Scientist: A phenylalanine on a loop near the N terminus marks one end of the site on our target, the E1B small T-antigen of murine adenovirus A serotype 1. The binder is a 63-residue minibinder with two helices.

Target sequence: MLPVYPFLAPVFDTFESTRALFLEATLSLQEPWWFRLLSFFRSPRYTGLADVVRAIACEREADFTAITPSSLIEDIAEGRFVMLVGLMEYLRFDTAGQGIVSFAFLSYLIDRVTKQSPLAHFTVVEVVSLVVWRTVKLSRRRERRWVSQLSTLAEEDEDEEGTTLTTEAEQESSA

Starting binder: PDDPFDEVKRILKKWEDKIDDKAKEALEEAEEEVEEEGDEDESEEEKEKRISALALKKLLDAV

Folding the sequences together gives this model.
């Protein structure tokens, strides 16, 4: 899998960091205004990224609304996540654009659900964050395994070849 | 189609490619500006955070 850009990579380090981005990107809807001020002042982890995600979610709201059936929102609001999880399997996080647009679309969905059912907000954030973090974590595990295999092969070549040539063709000392 | 989300994927991909281009440009510009400022008292971690913050500001302006 391809590496994520530096401003996205920390988001995926833990479930909590992924959740923090979604909370920062979606806090503006149903939270008391003083809580939003305190979050901005006291513990903004992803203010810049959350602002970008928020701006895209707002500017592309019409596009996102057009592709989002009301039944999906109703399902999520009532605690049925099967359709949401299915949709999320098609979201990509391999490049910055993929990640940012995916976050923006998911933030839009969270906001829509929160407007319909404010009590569902944190539950939906938890579900979305878990699925995103696990999706990226599995991709990173596969990439690390492949890189580790390459590093093992390179180390083996370095250690077993000596300094100049490969394989059993080294006969310098026997000559 | 077999996949009820094909239209979602198509619409999202259009914006994904566009944002990718803007993000690359924003990151490159941010790296140049931080290097030009030459604040050598910063640690590498502080430098990366400043680059990331500036890149996101540039990206926000571009979207």
């Amino acid at each position: 899998m391809l590496p994520v850009y530096p401003f996205l990579a920390p988001v995926f380090d833990t479930f909590e960091s992924t959740r923090a981005l979604f909370l920062e990107a979606t806090l503006s809807l149903q939270e008391p205004w003083w809580f939003r001020l305190l979050s901005f002042f006291r513990s903004p982890r992803y203010t810049g990224l959350a602002d970008v995600v928020r701006a895209i979610a707002c500017e592309r709201e019409a596009d996102f609304t057009a592709i989002t059936p009301s039944s999906l929102i109703e399902d999520i609001a009532e605690g049925r996540f099967v359709m949401l999880v299915g949709l999320m399997e098609y979201l990509r996080f391999d490049t910055a654009g993929q990640g940012i647009v995916s976050f923006a679309f998911l933030s839009y969905l969270i906001d829509r659900v929160t407007k319909q059912s404010p009590l569902a907000h944190f539950t939906v954030v938890e579900v979305v964050s878990l699925v995103v973090w696990r999706t990226v974590k599995l991709s990173r595990r596969r990439e690390r395994r492949w890189v580790s295999q390459l590093s093992t092969l390179a180390e083996e070549d370095e250690d077993e070849e000596g300094t100049t040539l490969t394989t059993e063709a080294e006969q310098e000392s026997s000559a | 189609p077999d996949d009820p989300f094909d239209e979602v994927k198509r619409i999202l991909k259009k914006w994904e490619d566009k944002i990718d281009d803007k993000a690359k440009e924003a990151l490159e510009e941010a790296e140049e500006e931080v290097e030009e400022e030459g604040d050598e008292d910063e640690s590498e971690e502080e430098k990366e955070k400043r680059i990331s913050a500036l890149a996101l500001k540039k990206l926000l302006d571009a979207v």

Colleague: The structures and the outcomes here are all computed predictions, not measurements.

Scientist: The first trial puts D3S in the binder's opening loop, and V8F and W15I in helix 1. D3 grazes target Y90, V8 touches target I67 and L87, and W15 rests on target R60 and V101 while hydrogen-bonding to D63. True or false: these mutations weaken binding.

Colleague: False; predicted binding barely shifts, so we keep the starting design. F8 also reaches target Y90, L91 and F105, but I15 lacks the hydrogen bond and neighboring contacts slip. Gains and losses may cancel.

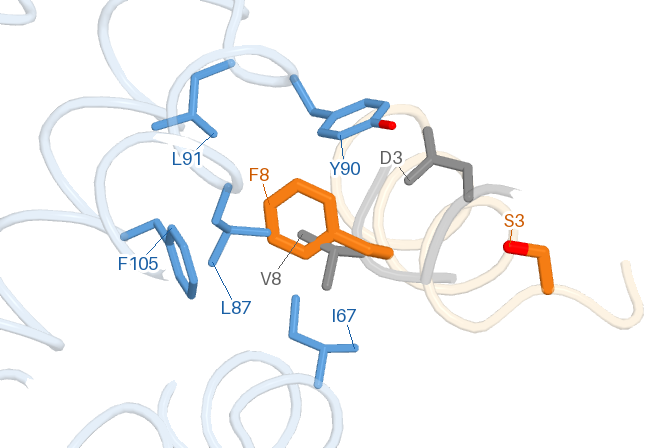
V8F and D3S, with old side chains gray, new ones orange, and target I67, L87, Y90, L91 and F105 blue. Dashes in these pictures mark polar contacts in a single prediction; some don't hold up in repeat predictions, and the text doesn't count them.

Scientist: Is binding lost with K9R, W15I and K49E? Binder K9 lies against target Y90, W15 sits as before, and K49, on helix 2, has no steady partner.

Colleague: No, it's predicted to improve, making this the best design so far. R9 hydrogen-bonds to the backbone of target Y90 and touches R92 despite their like charges. I15 fits against target R60, D63 and V101. Arginine's added bond may help, but no mutation is isolated.

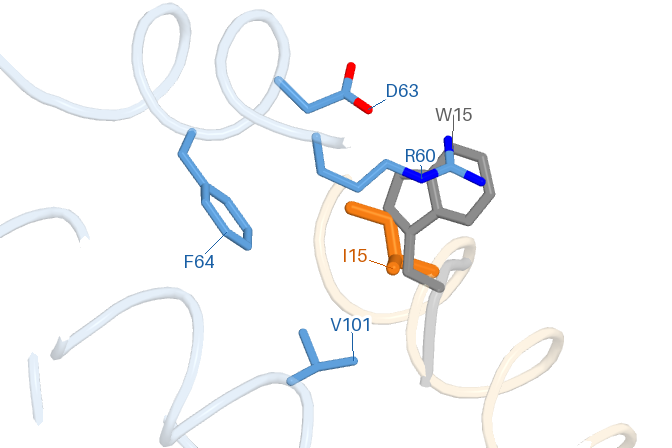
W15I beside target R60, D63, F64 and V101.

Scientist: Binder F5 touches target P69, M83, G86, L87 and Y90, while D20 hydrogen-bonds to target T95 and the G97 backbone. Is binding worse or better with F5W and D20W?

Colleague: Far worse, by prediction, and both are dropped. W5 keeps most of its partners, while W20 leans on target T95, A96 and G97 without either bond. Losing aspartate's hydrogen-bond acceptors is a plausible cause, though W5 may contribute.

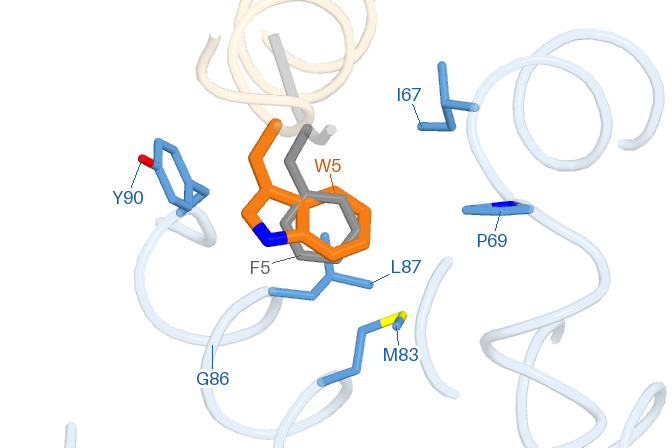
F5W among target P69, M83, G86, L87 and Y90.

Scientist: Further along helix 1, L27 touches target P6. What does L27M do to affinity?

Colleague: It raises predicted affinity, so it joins the best design so far. M27 contacts target Y5 and F7, and binder E48 picks up target P6. Flexible, sulfur-containing methionine probably fits those aromatic rings better than branched leucine.

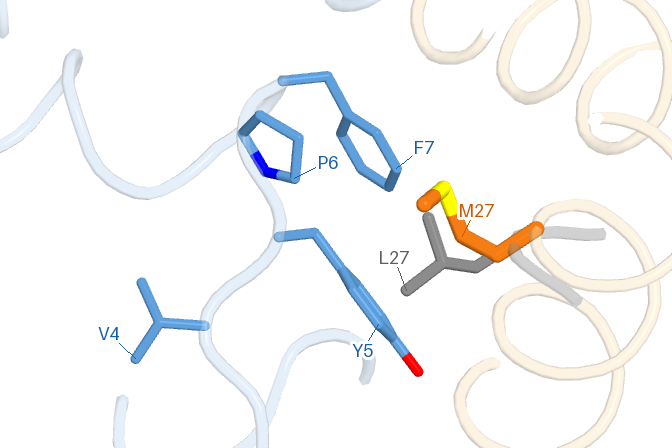
L27M beside target Y5, P6 and F7.

Scientist: Binder K18 sits near another positive charge, target R60. Is the interaction likely to be reinforced by K18Y?

Colleague: No, it's expected to stay about the same, and K18 remains. Y18 only brushes target R60. Removing the repulsion without supplying a real partner may be too little.

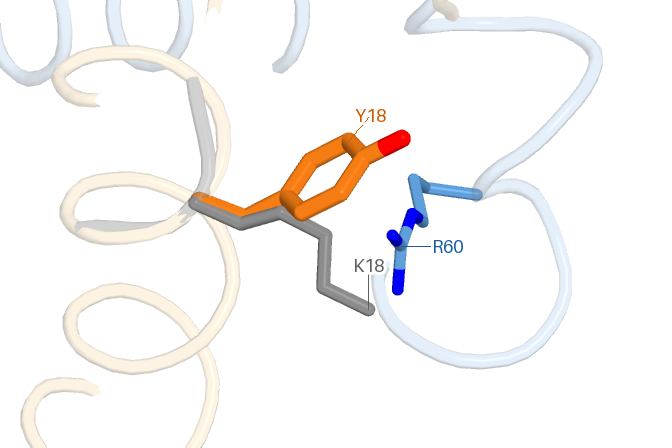
K18Y near target R60.

Scientist: Binder I11 touches target D63 and I67, and I19 touches target I56, G97, I100 and V101. Which binds more tightly, the variant with I11V and I19T or the best design so far?

Colleague: They look equivalent in the predictions, so both isoleucines stay. V11 keeps its partners, and T19 gives up only target I56. The smaller branched side chains apparently preserve enough packing.

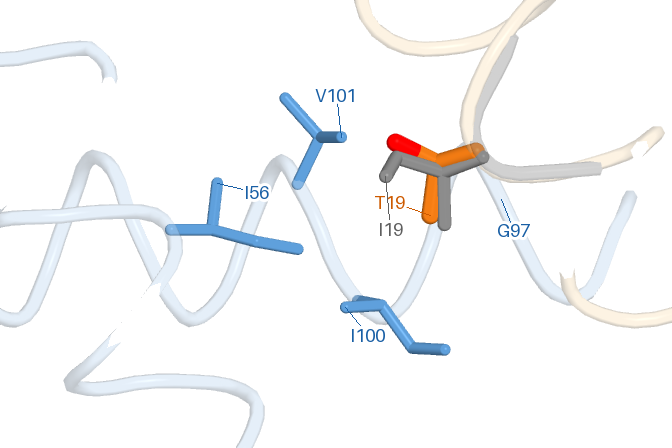
I19T among target I56, G97, I100 and V101.

Scientist: In the best design so far, F5 rests on target L87 and Y90. True or false: F5E weakens binding.

Colleague: False; computed binding hardly moves, and the mutation isn't adopted. E5 loses target L87 but still touches Y90, which suggests that this position can do without a ring.

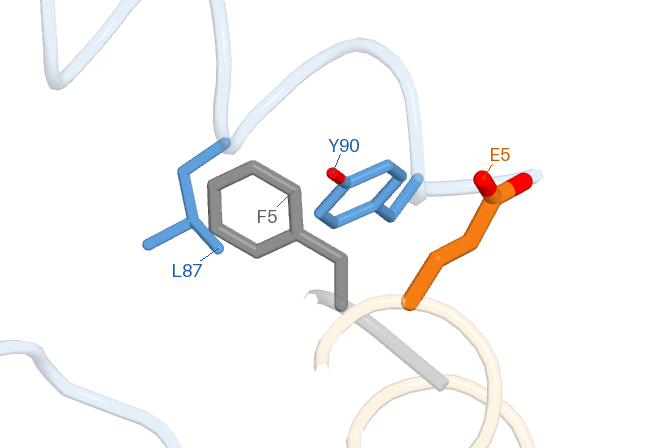
F5E beside target L87 and Y90.

Scientist: Binder E16 contacts target G97, Q98 and V101, while L60, on helix 2, contacts target D51 and V52. Is binding lost with E16Y and L60K?

Colleague: Yes, predicted binding declines, so neither is kept. Y16 hydrogen-bonds to target S102 and the R92 backbone, and K60 forms a salt bridge with target D51 but leaves V52. Meanwhile, binder R9 loses its bond to the target's Y90 backbone, and F5 and V8 leave target L87. Those losses may outweigh the new bonds.

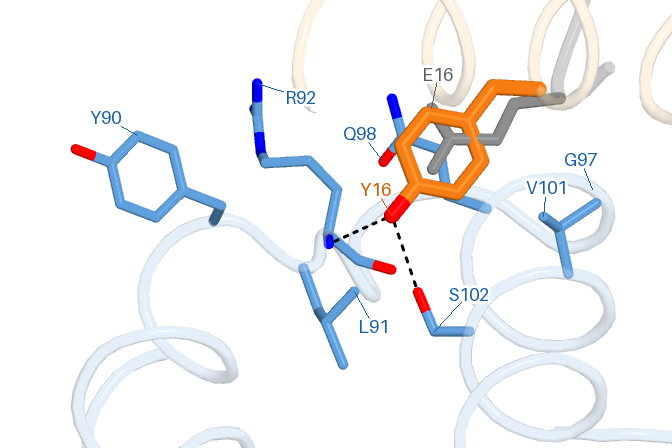
E16Y among target R92, Q98, V101 and S102.

Scientist: Is binding worse or better with V8L and E16R? Binder V8 touches target I67, L87 and Y90, and E16 again meets target G97, Q98 and V101.

Colleague: Much worse, as modelled, and both are discarded. L8 adds target F105. R16 reaches target R92 and bonds to the Y90 backbone, while binder R9 loses that bond. The binder's arginines may compete beside an already positive target residue, although V8L could share the blame.

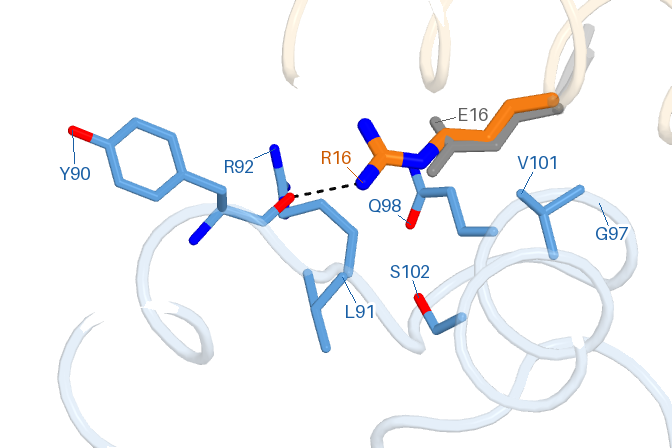
E16R among target Y90, R92, G97, Q98 and V101.

Scientist: Binder L12 nestles against target F64 and I67, and M27 against target Y5 and F7. What do L12V and M27Y do to affinity?

Colleague: They sharply reduce predicted affinity, so L12 and M27 stay. V12 loses both partners and merely grazes target V101, while Y27 shifts to target P6 and F7. Valine may be too short or tyrosine too rigid; this trial can't separate them.

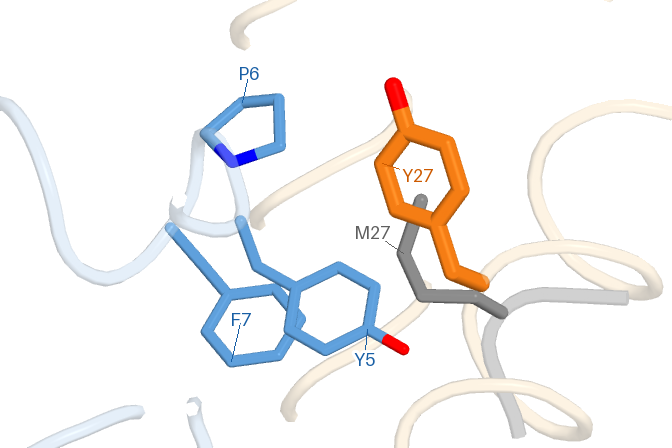
M27Y beside target Y5, P6 and F7.

Scientist: Binder F5 still touches target L87 and Y90, and K18 still faces target R60. Are F5E and K18E together likely to reinforce the interaction?

Colleague: Yes, slightly, the prediction says, and this becomes the best design so far. E5 forms a salt bridge with target R92, and E18 with target R60. Since F5E alone changes little, the gain probably comes from turning repulsion into attraction at binder position 18, or from the combination.

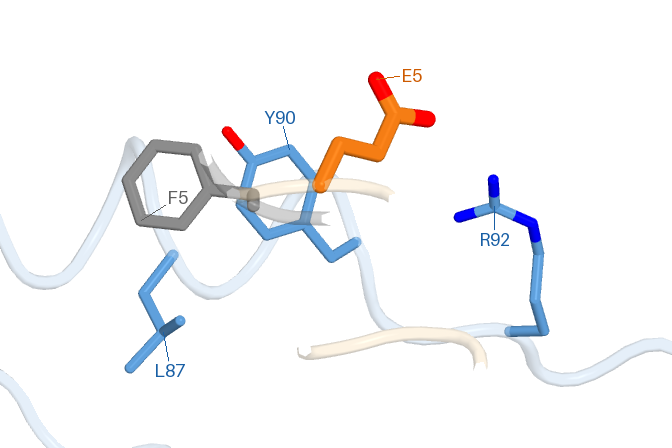
F5E with target L87, Y90 and R92.

Scientist: On helix 2, S52 touches target F7. Compare the S52N variant with the best design so far: which binds more tightly?

Colleague: Neither; their predicted binding is similar, so S52 stays. N52 also reaches target P6, but a polar amide probably gains little against that nonpolar ring.

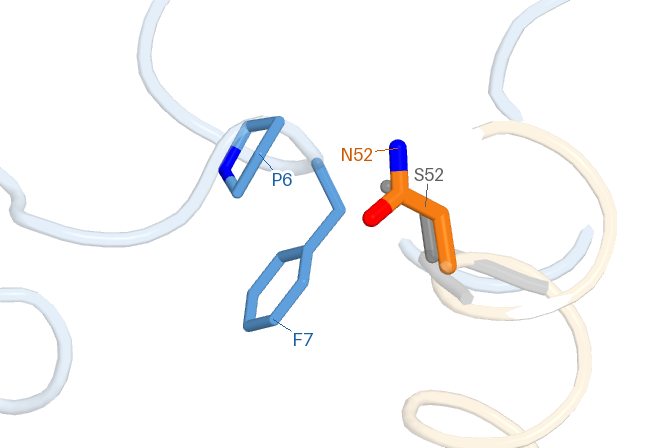
S52N beside target P6 and F7.

Scientist: Binder I11 lies against target D63 and I67, and E18 pairs with target R60. True or false: I11E with E18D makes a weaker binder.

Colleague: False; modelled binding is about level, and neither is carried forward. D18 keeps the salt bridge. E11 still touches target I67, though it brings a negative charge near D63. The contacts don't explain why that costs so little.

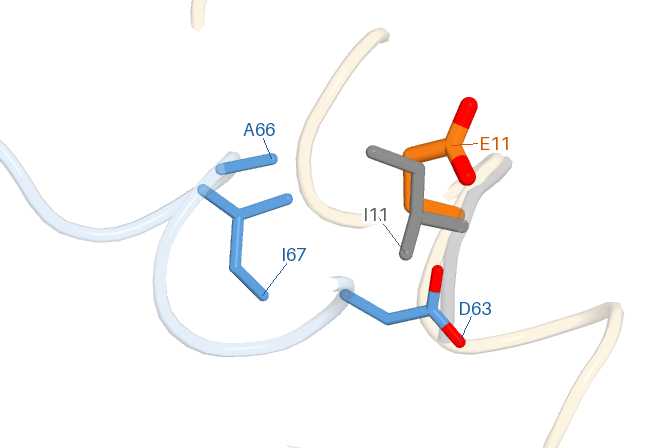
I11E near target D63, A66 and I67.

Scientist: Is binding lost when S52N accompanies L60K? Binder S52 meets target F7, and L60 meets target D51 and V52.

Colleague: No, it's predicted to hold, and the best design so far is unchanged. N52 again adds target P6, while K60 trades target V52 for a salt bridge with D51, seemingly an even exchange. That points to E16Y as the earlier liability, though the surrounding sequence differs.

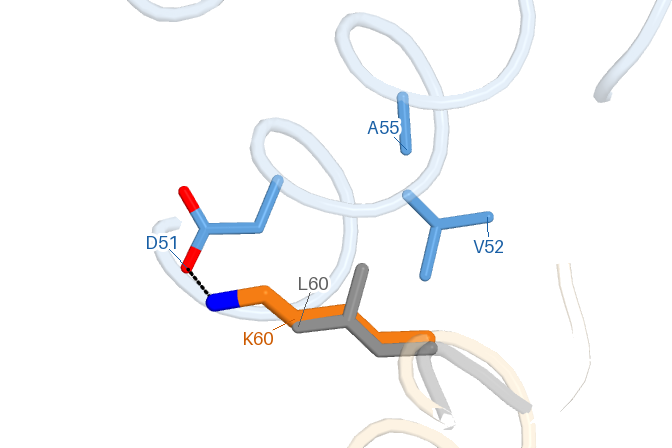
L60K beside target D51, V52 and A55.

Scientist: Binder R9 touches target Y90 and R92 and bonds to the Y90 backbone. A23 and K24 both graze target Y5, and A23 also brushes target A96. Is binding worse or better with R9Y, A23V and K24L?

Colleague: Neither; computed binding is much the same, and none is kept. Y9 hydrogen-bonds to target R92 instead, V23 settles against target Y5, and L24 remains marginal. The new contacts and reduced repulsion may offset the lost backbone bond.

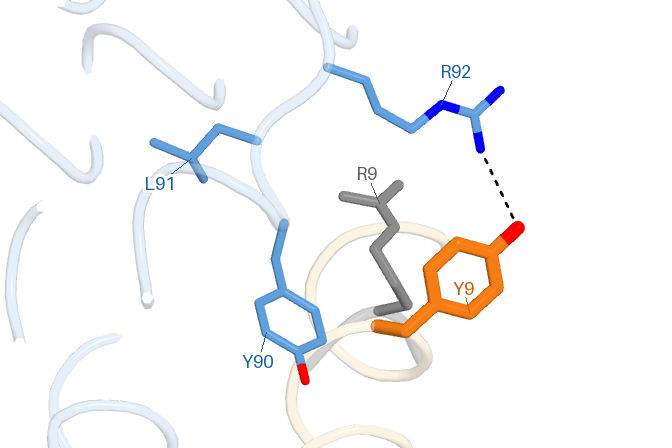
R9Y beside target Y90, L91 and R92.

Scientist: Which design is best overall?

Colleague: The one carrying F5E, K9R, W15I, K18E, L27M and K49E. It is predicted to bind far better than the start, with a confidently modelled interface.

Final binder: PDDPEDEVRRILKKIEDEIDDKAKEAMEEAEEEVEEEGDEDESEEEKEERISALALKKLLDAV

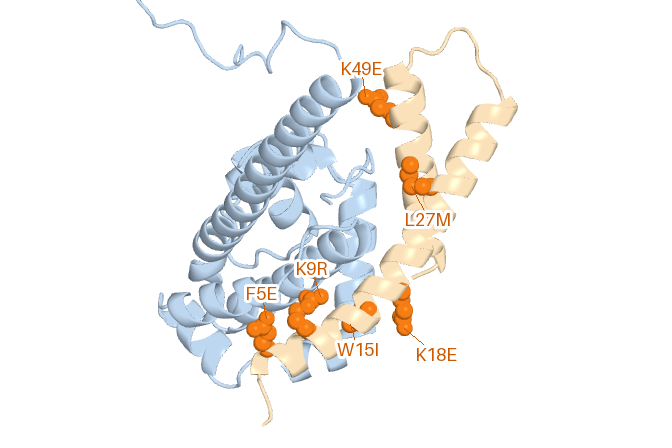
The final complex, with the target pale blue, the binder pale orange, and side chains that differ from the start as orange spheres.

Scientist: So what does this target want from a binder?

Colleague: The predictions favor aliphatic side chains along helix 1: V8, I11 and L12 around target I67, and I15 and I19 on target V101. On helix 2, L56 and L59 cover target L49 and V52. Methionine at binder position 27, against target Y5 and F7, is the clearest single gain.

Around that core, they favor D20 bonding to target T95 and G97, R9 reaching the target's Y90 backbone and, modestly, acidic residues facing target R60 and R92. Binder positions 11, 19, 52 and 60 tolerate some change. They disfavor the combinations that put tryptophan at 5 and 20, place tyrosine or arginine at 16, or shorten L12 while making position 27 aromatic. Extra contacts alone don't ensure better predicted binding, especially when they displace existing ones.